The target was a DUF721 domain-containing protein from Coxiellaceae, and the sequence used may be just one domain of it. The binding site was a largely helical surface, bordered by a short strand and loops, that mixed hydrophobic and charged side chains.

Target sequence: MQTHDPKSIKQCFQSRSLRLIVQQVRKILAIEKCLNQILPTEIISHYRIVNISQKTLILQLENSALATRVYYLIPHLLEQFTKQKLIGIQKVQCKVCPDFHRVKI

Starting binder, a 115-residue nanobody: QVQLVESGGGLVQAGGSLRLSCAASGFTLSGLSVYWYRQAPGKEREWVAAITGSGDLREYADSVKGRFTISRDNAKNTVYLQMNSLKPEDTAVYYCYVFYGGDYWGQGTQVTVSA

Co-folded model of the target and the binder:
């Protein structure tokens, strides 16, 4: 059965269009699925997509060690993004954000 | 052993509510996209709801929007689907799904909504 292509809603303070919100959350879900197929399992769930704009994917990692590991995987990520025809991502940036794993609920 | 286990299904009258649970063992759901699907007898499995790994953004199929709410409790390693204002057409087996080094589906939980 089909297990992909879920509807989505993006997290965006500045977006007002429902179509734009839906398109961005769908993008986030597709990129997460692609990243989770490529990244080592010990990195999965330790990154967060912060932004997808101007063909640049911005990832936050919880520490500098993880960010360095992902940085050296960027050429492979870009190759796989092209191979899978998911999105027009041309650049990946890694940033460290030590507190993004904190439970806010 | 890596697995997902759904629970909380049952028989309920139209207009009623149920809360489904998807508990993970052998891996952590925190930071992963989690999906709910359902399959009615004789029909194809259809997507119902999703919660993103990045920022816990939520999306729903049009047929359930406003009635169903997906949520995550990382302390319990569990994702929920709160189903309100249930209709007979919501009758189906409900599955949770994640991708984590491979496709993982739960065994499903039956929801039956009587008129």
């Amino acid at each position: 059965m089909q297990t992909h292509d879920p509807k989505s809603i993006k997290q965006c303070f500045q977006s007002r269009s429902l179509r734009l919100i839906v398109q961005q959350v769908r993008k986030i879900l597709a990129i997460e699925k692609c990243l989770n197929q490529i990244l080592p399992t010990e990195i999965i769930s330790h990154y967060r997509i912060v932004n997808i704009s101007q063909k640049t994917l911005i990832l936050q990692l919880e520490n500098s060690a993880l960010a360095t590991r992902v940085y050296y995987l960027i050429p492979h990520l870009l190759e796989q993004f092209t191979k899978q025809k998911l999105i027009g991502i041309q650049k990946v940036q890694c940033k460290v954000c030590p507190d993004f794993h904190r439970v806010k609920i | 052993q890596v697995q997902l286990v759904e629970s909380g299904g049952g028989l309920v009258q139209a207009g009623g509510s149920l809360r489904l649970s998807c508990a993970a063992s052998g891996f952590t759901l925190s930071g992963l996209s989690v999906y709910w699907y359902r399959q009615a007898p004789g029909k194809e499995r259809e997507w119902v709801a999703a919660i993103t790994g990045s920022g816990d953004l939520r999306e729903y199929a049009d047929s359930v929007k406003g009635r169903f709410t997906i949520s995550r409790d990382n302390a319990k390693n569990t994702v929920y689907l709160q189903m309100n204002s249930l209709k007979p057409e919501d009758t189906a087996v409900y599955y949770c799904y994640v991708f984590y080094g491979g496709d993982y589906w739960g065994q499903g939980t039956q929801v039956t909504v009587s008129a």

Residues are numbered sequentially along each chain, not by an antibody scheme. All structures and changes in binding were predicted by computation, and none was checked by measurement.

At the start, the binder's CDR2 lay against target V25, I28 and L29 and hydrogen-bonded to target E32 and I49. CDR1 touched target L29, E32 and S45, while CDR3 rested on target N36, Q37 and I44. Each round made one or two swaps in the binder and compared the result with the best design so far.

Round 1 made Y100F in CDR3, and one would expect this variant to bind more weakly than the starting design. The tyrosine had rested against target I44. Phenylalanine kept the ring but lacked the hydroxyl, and the binder could no longer be placed reliably. The old contact did not explain why, and the swap was dropped.

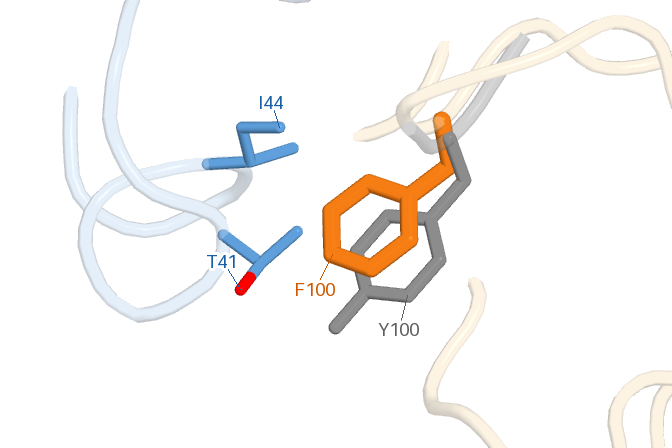
Y100F overlaid on the earlier pose near target T41 and I44, with the old side chain gray, the new one orange and target residues blue. In every panel, a dashed line is a polar contact in that particular model; the description keeps to bonds found in a majority of the models.

Round 2 tried S54E in CDR2, with which binding was likely to be poorer. The serine had hydrogen-bonded to target E32 and the backbone of I49, while fitting against R48 and I49. The variant had no dependable pose and was set aside. Glutamate was probably too long for this space, and would have brought a negative charge close to target E32.

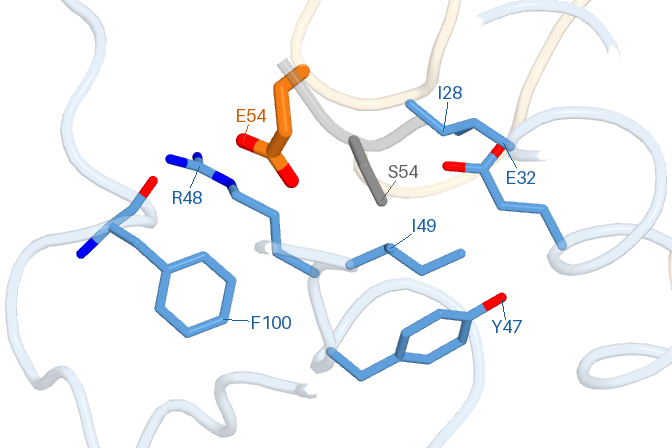
S54E overlaid on the earlier pose among target E32, R48 and I49.

Round 3 made R58A in CDR2, and my guess from the modelling was that it greatly strengthened binding. The arginine had no consistent contact with the target, and alanine only grazed target V25. The pose shifted, however, and the backbone of binder Y60 gained a hydrogen bond to target R26. Removing a long, positive side chain may have let this stretch settle nearer that arginine. The R58A variant became the best design so far.

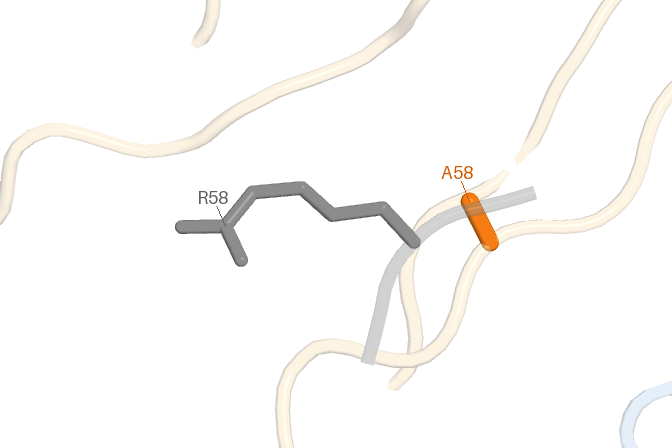
Close-up of R58A, with no target residue near enough to be drawn.

Round 4 paired S33R in CDR1 with nearby Y35E, and per the model the pair probably lowered affinity sharply. Binder S33 had hydrogen-bonded to target E32, and binder Y35 had leaned on target L29. No reliable pose remained. Arginine may have been too bulky, or glutamate a poor neighbor for leucine, but the effects could not be separated. Neither swap was kept.

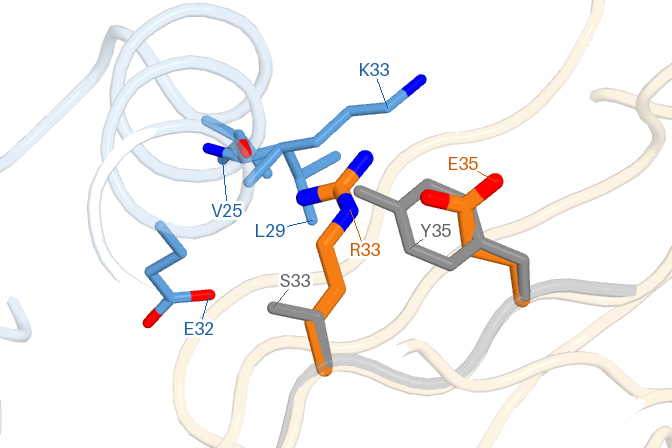
S33R and Y35E overlaid on the earlier pose near target L29, E32 and K33.

Round 5 tested S30T in CDR1, and one would expect the variant to bind about as tightly as the best design so far. Both serine and threonine merely brushed target S45, so the extra methyl group apparently found little to do. Serine stayed.

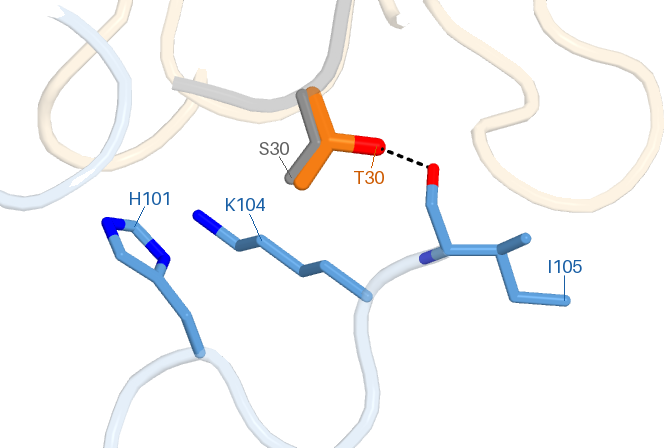
S30T beside target H101, K104 and I105.

Round 6 combined G31M in CDR1 with G55F in CDR2, and with both in place binding was likely to be better. The glycines had only skimmed the target, position 31 at I44 and S45 and position 55 at R48. Methionine now lay against target S45, R48 and F100, and phenylalanine against target R48, V50, V103 and I105. Covering this partly hydrophobic surface plausibly supplied the gain, though neither swap could be credited alone. Both were carried forward with R58A.

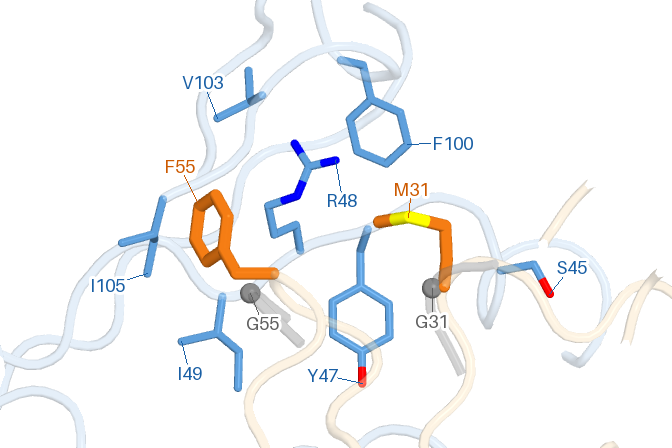
G31M and G55F with target S45, R48, F100, V103 and I105.

Round 7 changed the new methionine with M31R, and my guess was that this weakened binding. Arginine still reached target S45 and F100, but where methionine had nestled against target R48, it put one positive charge near another. Repulsion was the likely cost, and methionine was retained.

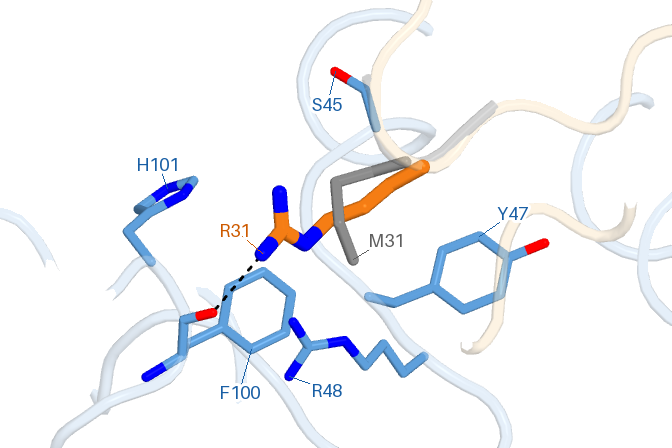
M31R next to target S45, R48 and F100.

Round 8 introduced G101Y in CDR3, which per the model probably reduced affinity. Glycine had hardly touched target T41 and I44, whereas tyrosine pressed on both and hydrogen-bonded to the T41 backbone. Binder Y97 and F99 also gained contacts with target K33, while binder L32 lost target I44. The mostly added contacts did not account for the decline, although the loop may have needed glycine's flexibility. The swap was discarded.

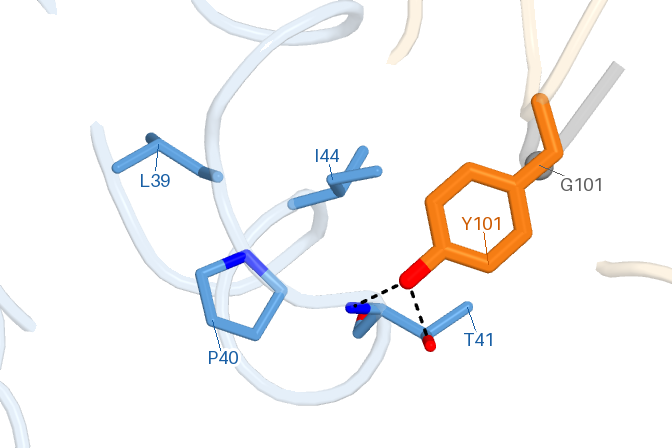
G101Y alongside target P40, T41 and I44.

Round 9 made Y35F, and one would expect this variant to bind more weakly than the best design so far. In that design the tyrosine lightly touched target L29 and K33. Phenylalanine sat more firmly on L29 but no longer reached K33. The hydroxyl therefore seemed useful, though these light contacts did not establish why. Tyrosine stayed.

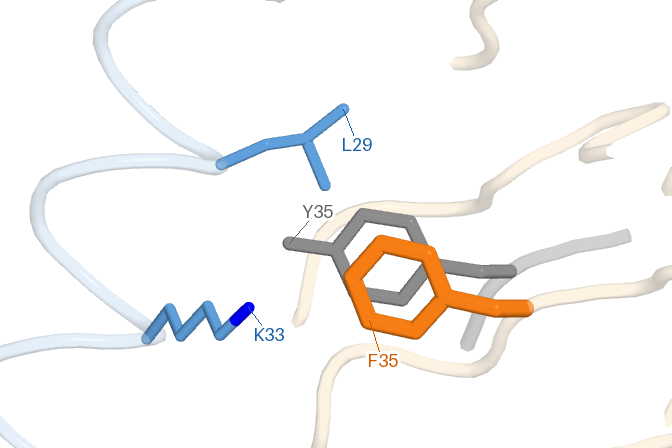
Y35F facing target L29 and K33.

Round 10 tried S54R, with which binding was likely to be far poorer. The serine's hydrogen bonds to target E32 and I49 gave way to a complex that could not be modelled with confidence. Since both charges had now fared badly here, the likelier problem was fitting a long side chain into a space suited to serine. The swap was rejected.

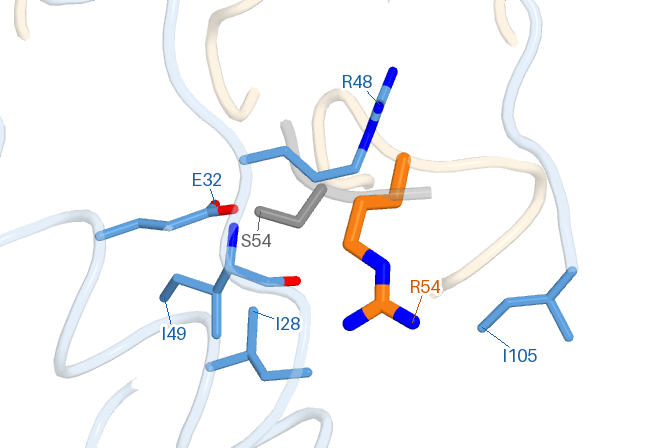
S54R overlaid on the earlier pose among target E32, R48 and I49.

Round 11 made T52N in CDR2, and my guess was that it weakened binding severely. Threonine had fitted against target I28 and L29. Asparagine kept L29 and hydrogen-bonded to target E32, but gave up I28. Binder S54 gained a backbone hydrogen bond to target R48 while losing its packing on I49, and binder D62 formed a salt bridge with target R26. The new polar bonds apparently could not replace the close hydrophobic fit, so threonine remained.

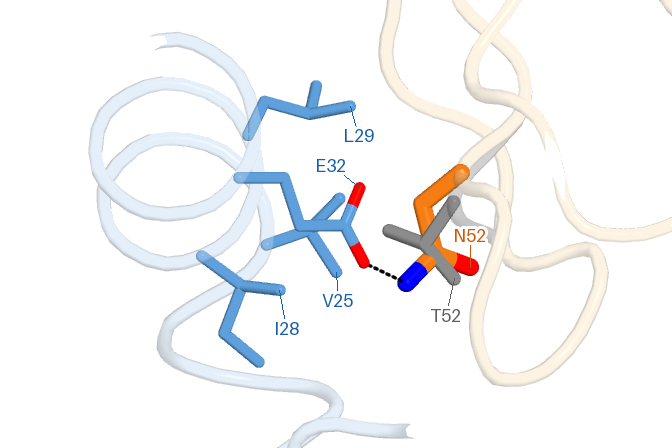
T52N with target I28, L29 and E32.

Round 12 tested S30R, which per the model probably left affinity about where it was. Arginine traded serine's faint touch on target S45 for a hydrogen bond to target H101. A bond made by a flexible side chain at the rim may be worth little in competition with water. The swap was not adopted.

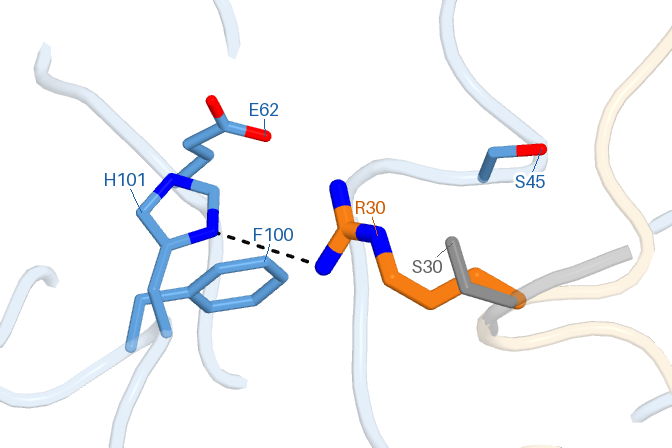
S30R near target S45, F100 and H101.

Round 13 tried Y35Q, and one would expect the variant to bind less tightly than the best design so far. Glutamine grazed target L29 and lacked tyrosine's touch on K33. Binder G53 and S54 lost their hydrogen bonds to target E32, despite new backbone bonds from binder T28 to target S45 and from binder S33 to target E32. The ring may have helped keep CDR2 seated, and tyrosine was kept.

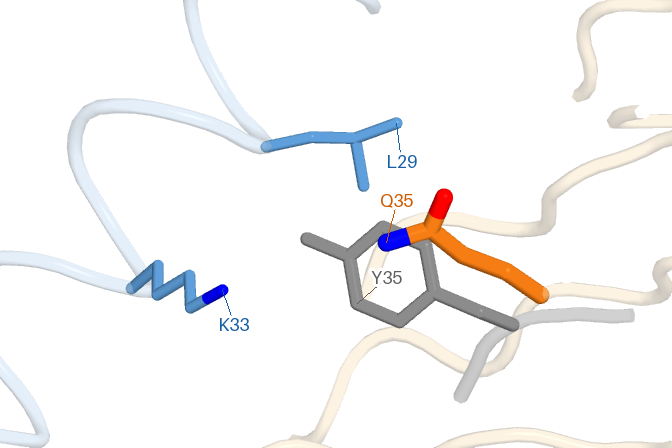
Y35Q facing target L29 and K33.

Round 14 made S54I, with which binding was likely to be much poorer. Isoleucine had no hydroxyl to continue serine's bonding around target E32 and I49, and no trustworthy pose emerged. With acidic, basic and hydrophobic replacements all predicted to lose ground, the position appeared to need something small and polar. Serine stayed.

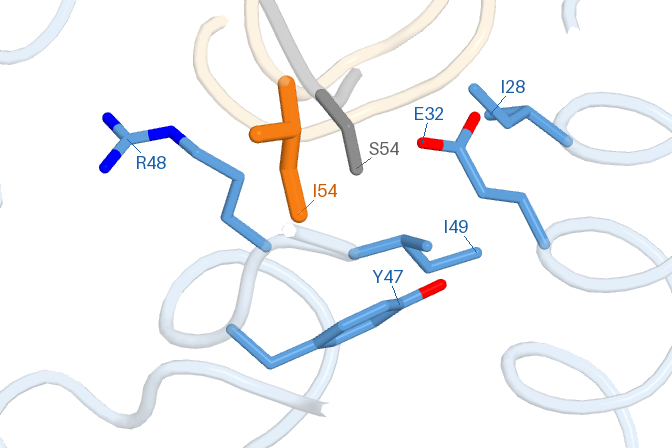
S54I overlaid on the earlier pose among target E32, R48 and I49.

Round 15 tested L57I in CDR2, and my guess was that it weakened binding. Leucine had rested on target V25, and isoleucine kept that contact while adding target I105. The contacts offered no explanation, though branching nearer the backbone may have suited the loop less well. Leucine was retained.

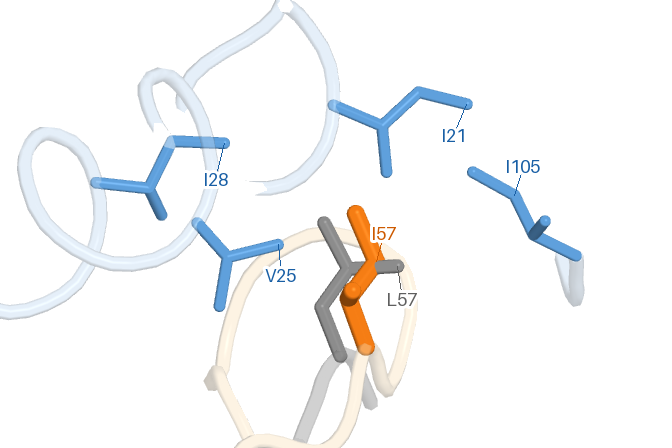
L57I with target I21, V25, I28 and I105.

Round 16 tried M31L, which per the model probably made little difference to affinity. Leucine kept methionine's contacts with target S45 and F100, but neither it nor binder S54 now packed against target R48. That loss seemed tolerable, supporting the idea that arginine's trouble at position 31 had been its charge. Methionine stayed.

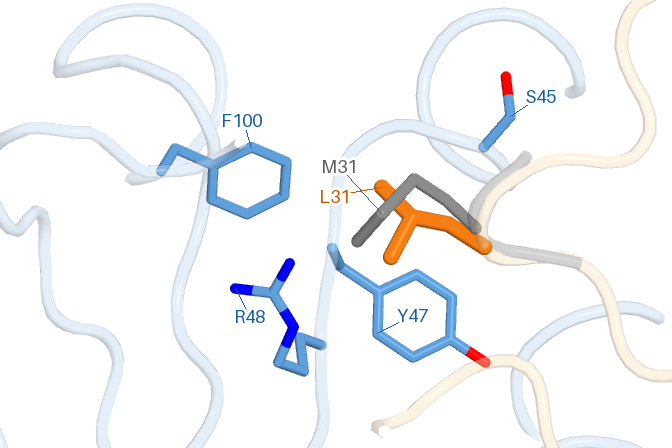
M31L next to target S45, R48 and F100.

Round 17 combined S30T with Y35I, and one would expect this variant to bind far more weakly than the best design so far. Position 30 still only brushed target S45, while isoleucine lost tyrosine's light contacts with target L29 and K33. Binder F99 and D103 engaged target K33, but binder Y100 lost target T41. Because S30T alone had been neutral on an earlier design, Y35I was the likelier cause. Both were dropped.

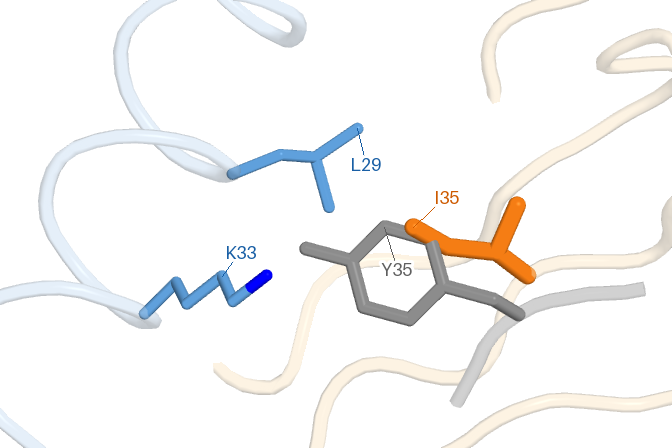
Y35I facing target L29 and K33.

Round 18 made F99V in CDR3, with which binding was likely to be better. Valine preserved phenylalanine's contacts with target N36 and Q37 and added K33. Binder Y35 gained a hydrogen bond to the backbone of target L29, the backbone of binder S30 bonded to target S45, and binder S33 settled against target E32, although binder L32 lost target I44. The smaller side chain may have let the binder sit closer to the helix. F99V joined the best design so far.

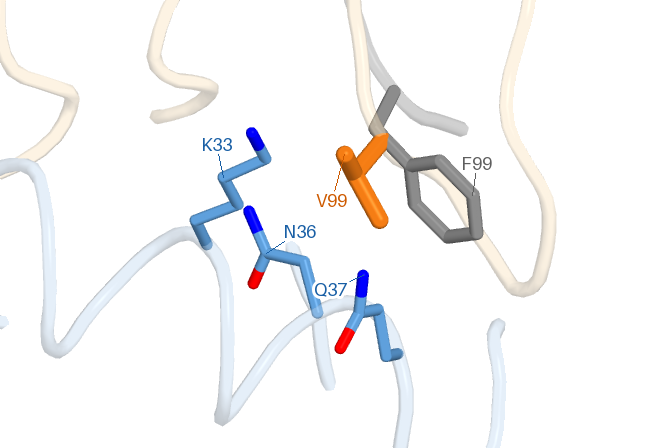
F99V against target K33, N36 and Q37.

Round 19 tried G53P in CDR2, and my guess was that it weakened binding. Glycine's backbone had hydrogen-bonded to target E32, whereas proline, which has no amide hydrogen to donate, simply lay against it. Binder S33 picked up hydrogen bonds to target E32, but binder S30 lost its bond to target S45 and binder M31 came away from target R48. The missing donor and stiffer loop were plausible causes, and glycine was kept.

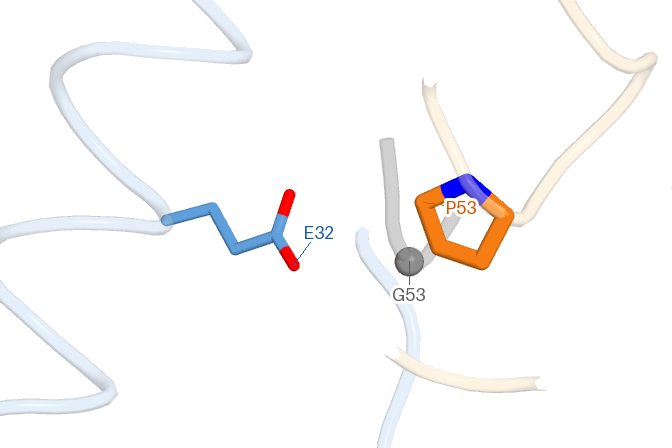
G53P beside target E32.

The best design overall carried R58A, G31M, G55F and F99V. It was predicted to bind far better than the starting nanobody, and its interface was modelled with confidence.

Final sequence: QVQLVESGGGLVQAGGSLRLSCAASGFTLSMLSVYWYRQAPGKEREWVAAITGSFDLAEYADSVKGRFTISRDNAKNTVYLQMNSLKPEDTAVYYCYVVYGGDYWGQGTQVTVSA

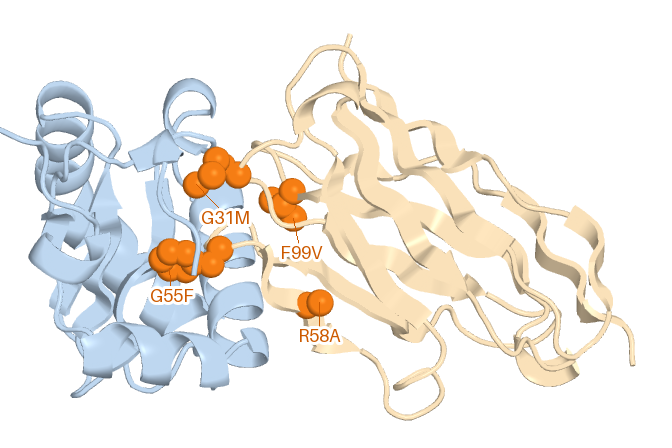
The whole final complex, with the target pale blue, the binder pale orange and side chains that differ from the start as orange spheres.

The predictions favored a binder anchored by CDR2 around target E32. That meant glycine at position 53 to offer a backbone hydrogen bond, and serine at 54 to bond with target E32 and I49. Beside them, binder T52 and L57 covered the hydrophobic helix face formed by target V22, V25, I28 and L29. Tyrosine was preferred at 35, where it finally both packed on target L29 and bonded to its backbone. Alanine was favored over arginine at 58, with binder E59 and Y60 engaging target R26.

Around that core, the predictions favored hydrophobic side chains introduced together at 31 and 55: methionine or leucine against target S45 and F100, and phenylalanine against target I9, R48, V50 and I105. CDR3 did best with a compact valine at 99 along target K33, N36 and Q37, tyrosine at 100 on target T41 and I44, and glycine at 101. Position 30 tolerated each swap tried on its own.

The modelled results argued against larger side chains at 54, proline at 53, asparagine at 52, a positive charge at 31 near target R48, and replacing either tyrosine at 35 or 100. Extra contacts alone were a poor guide, since several variants gained them and were still predicted to bind more weakly.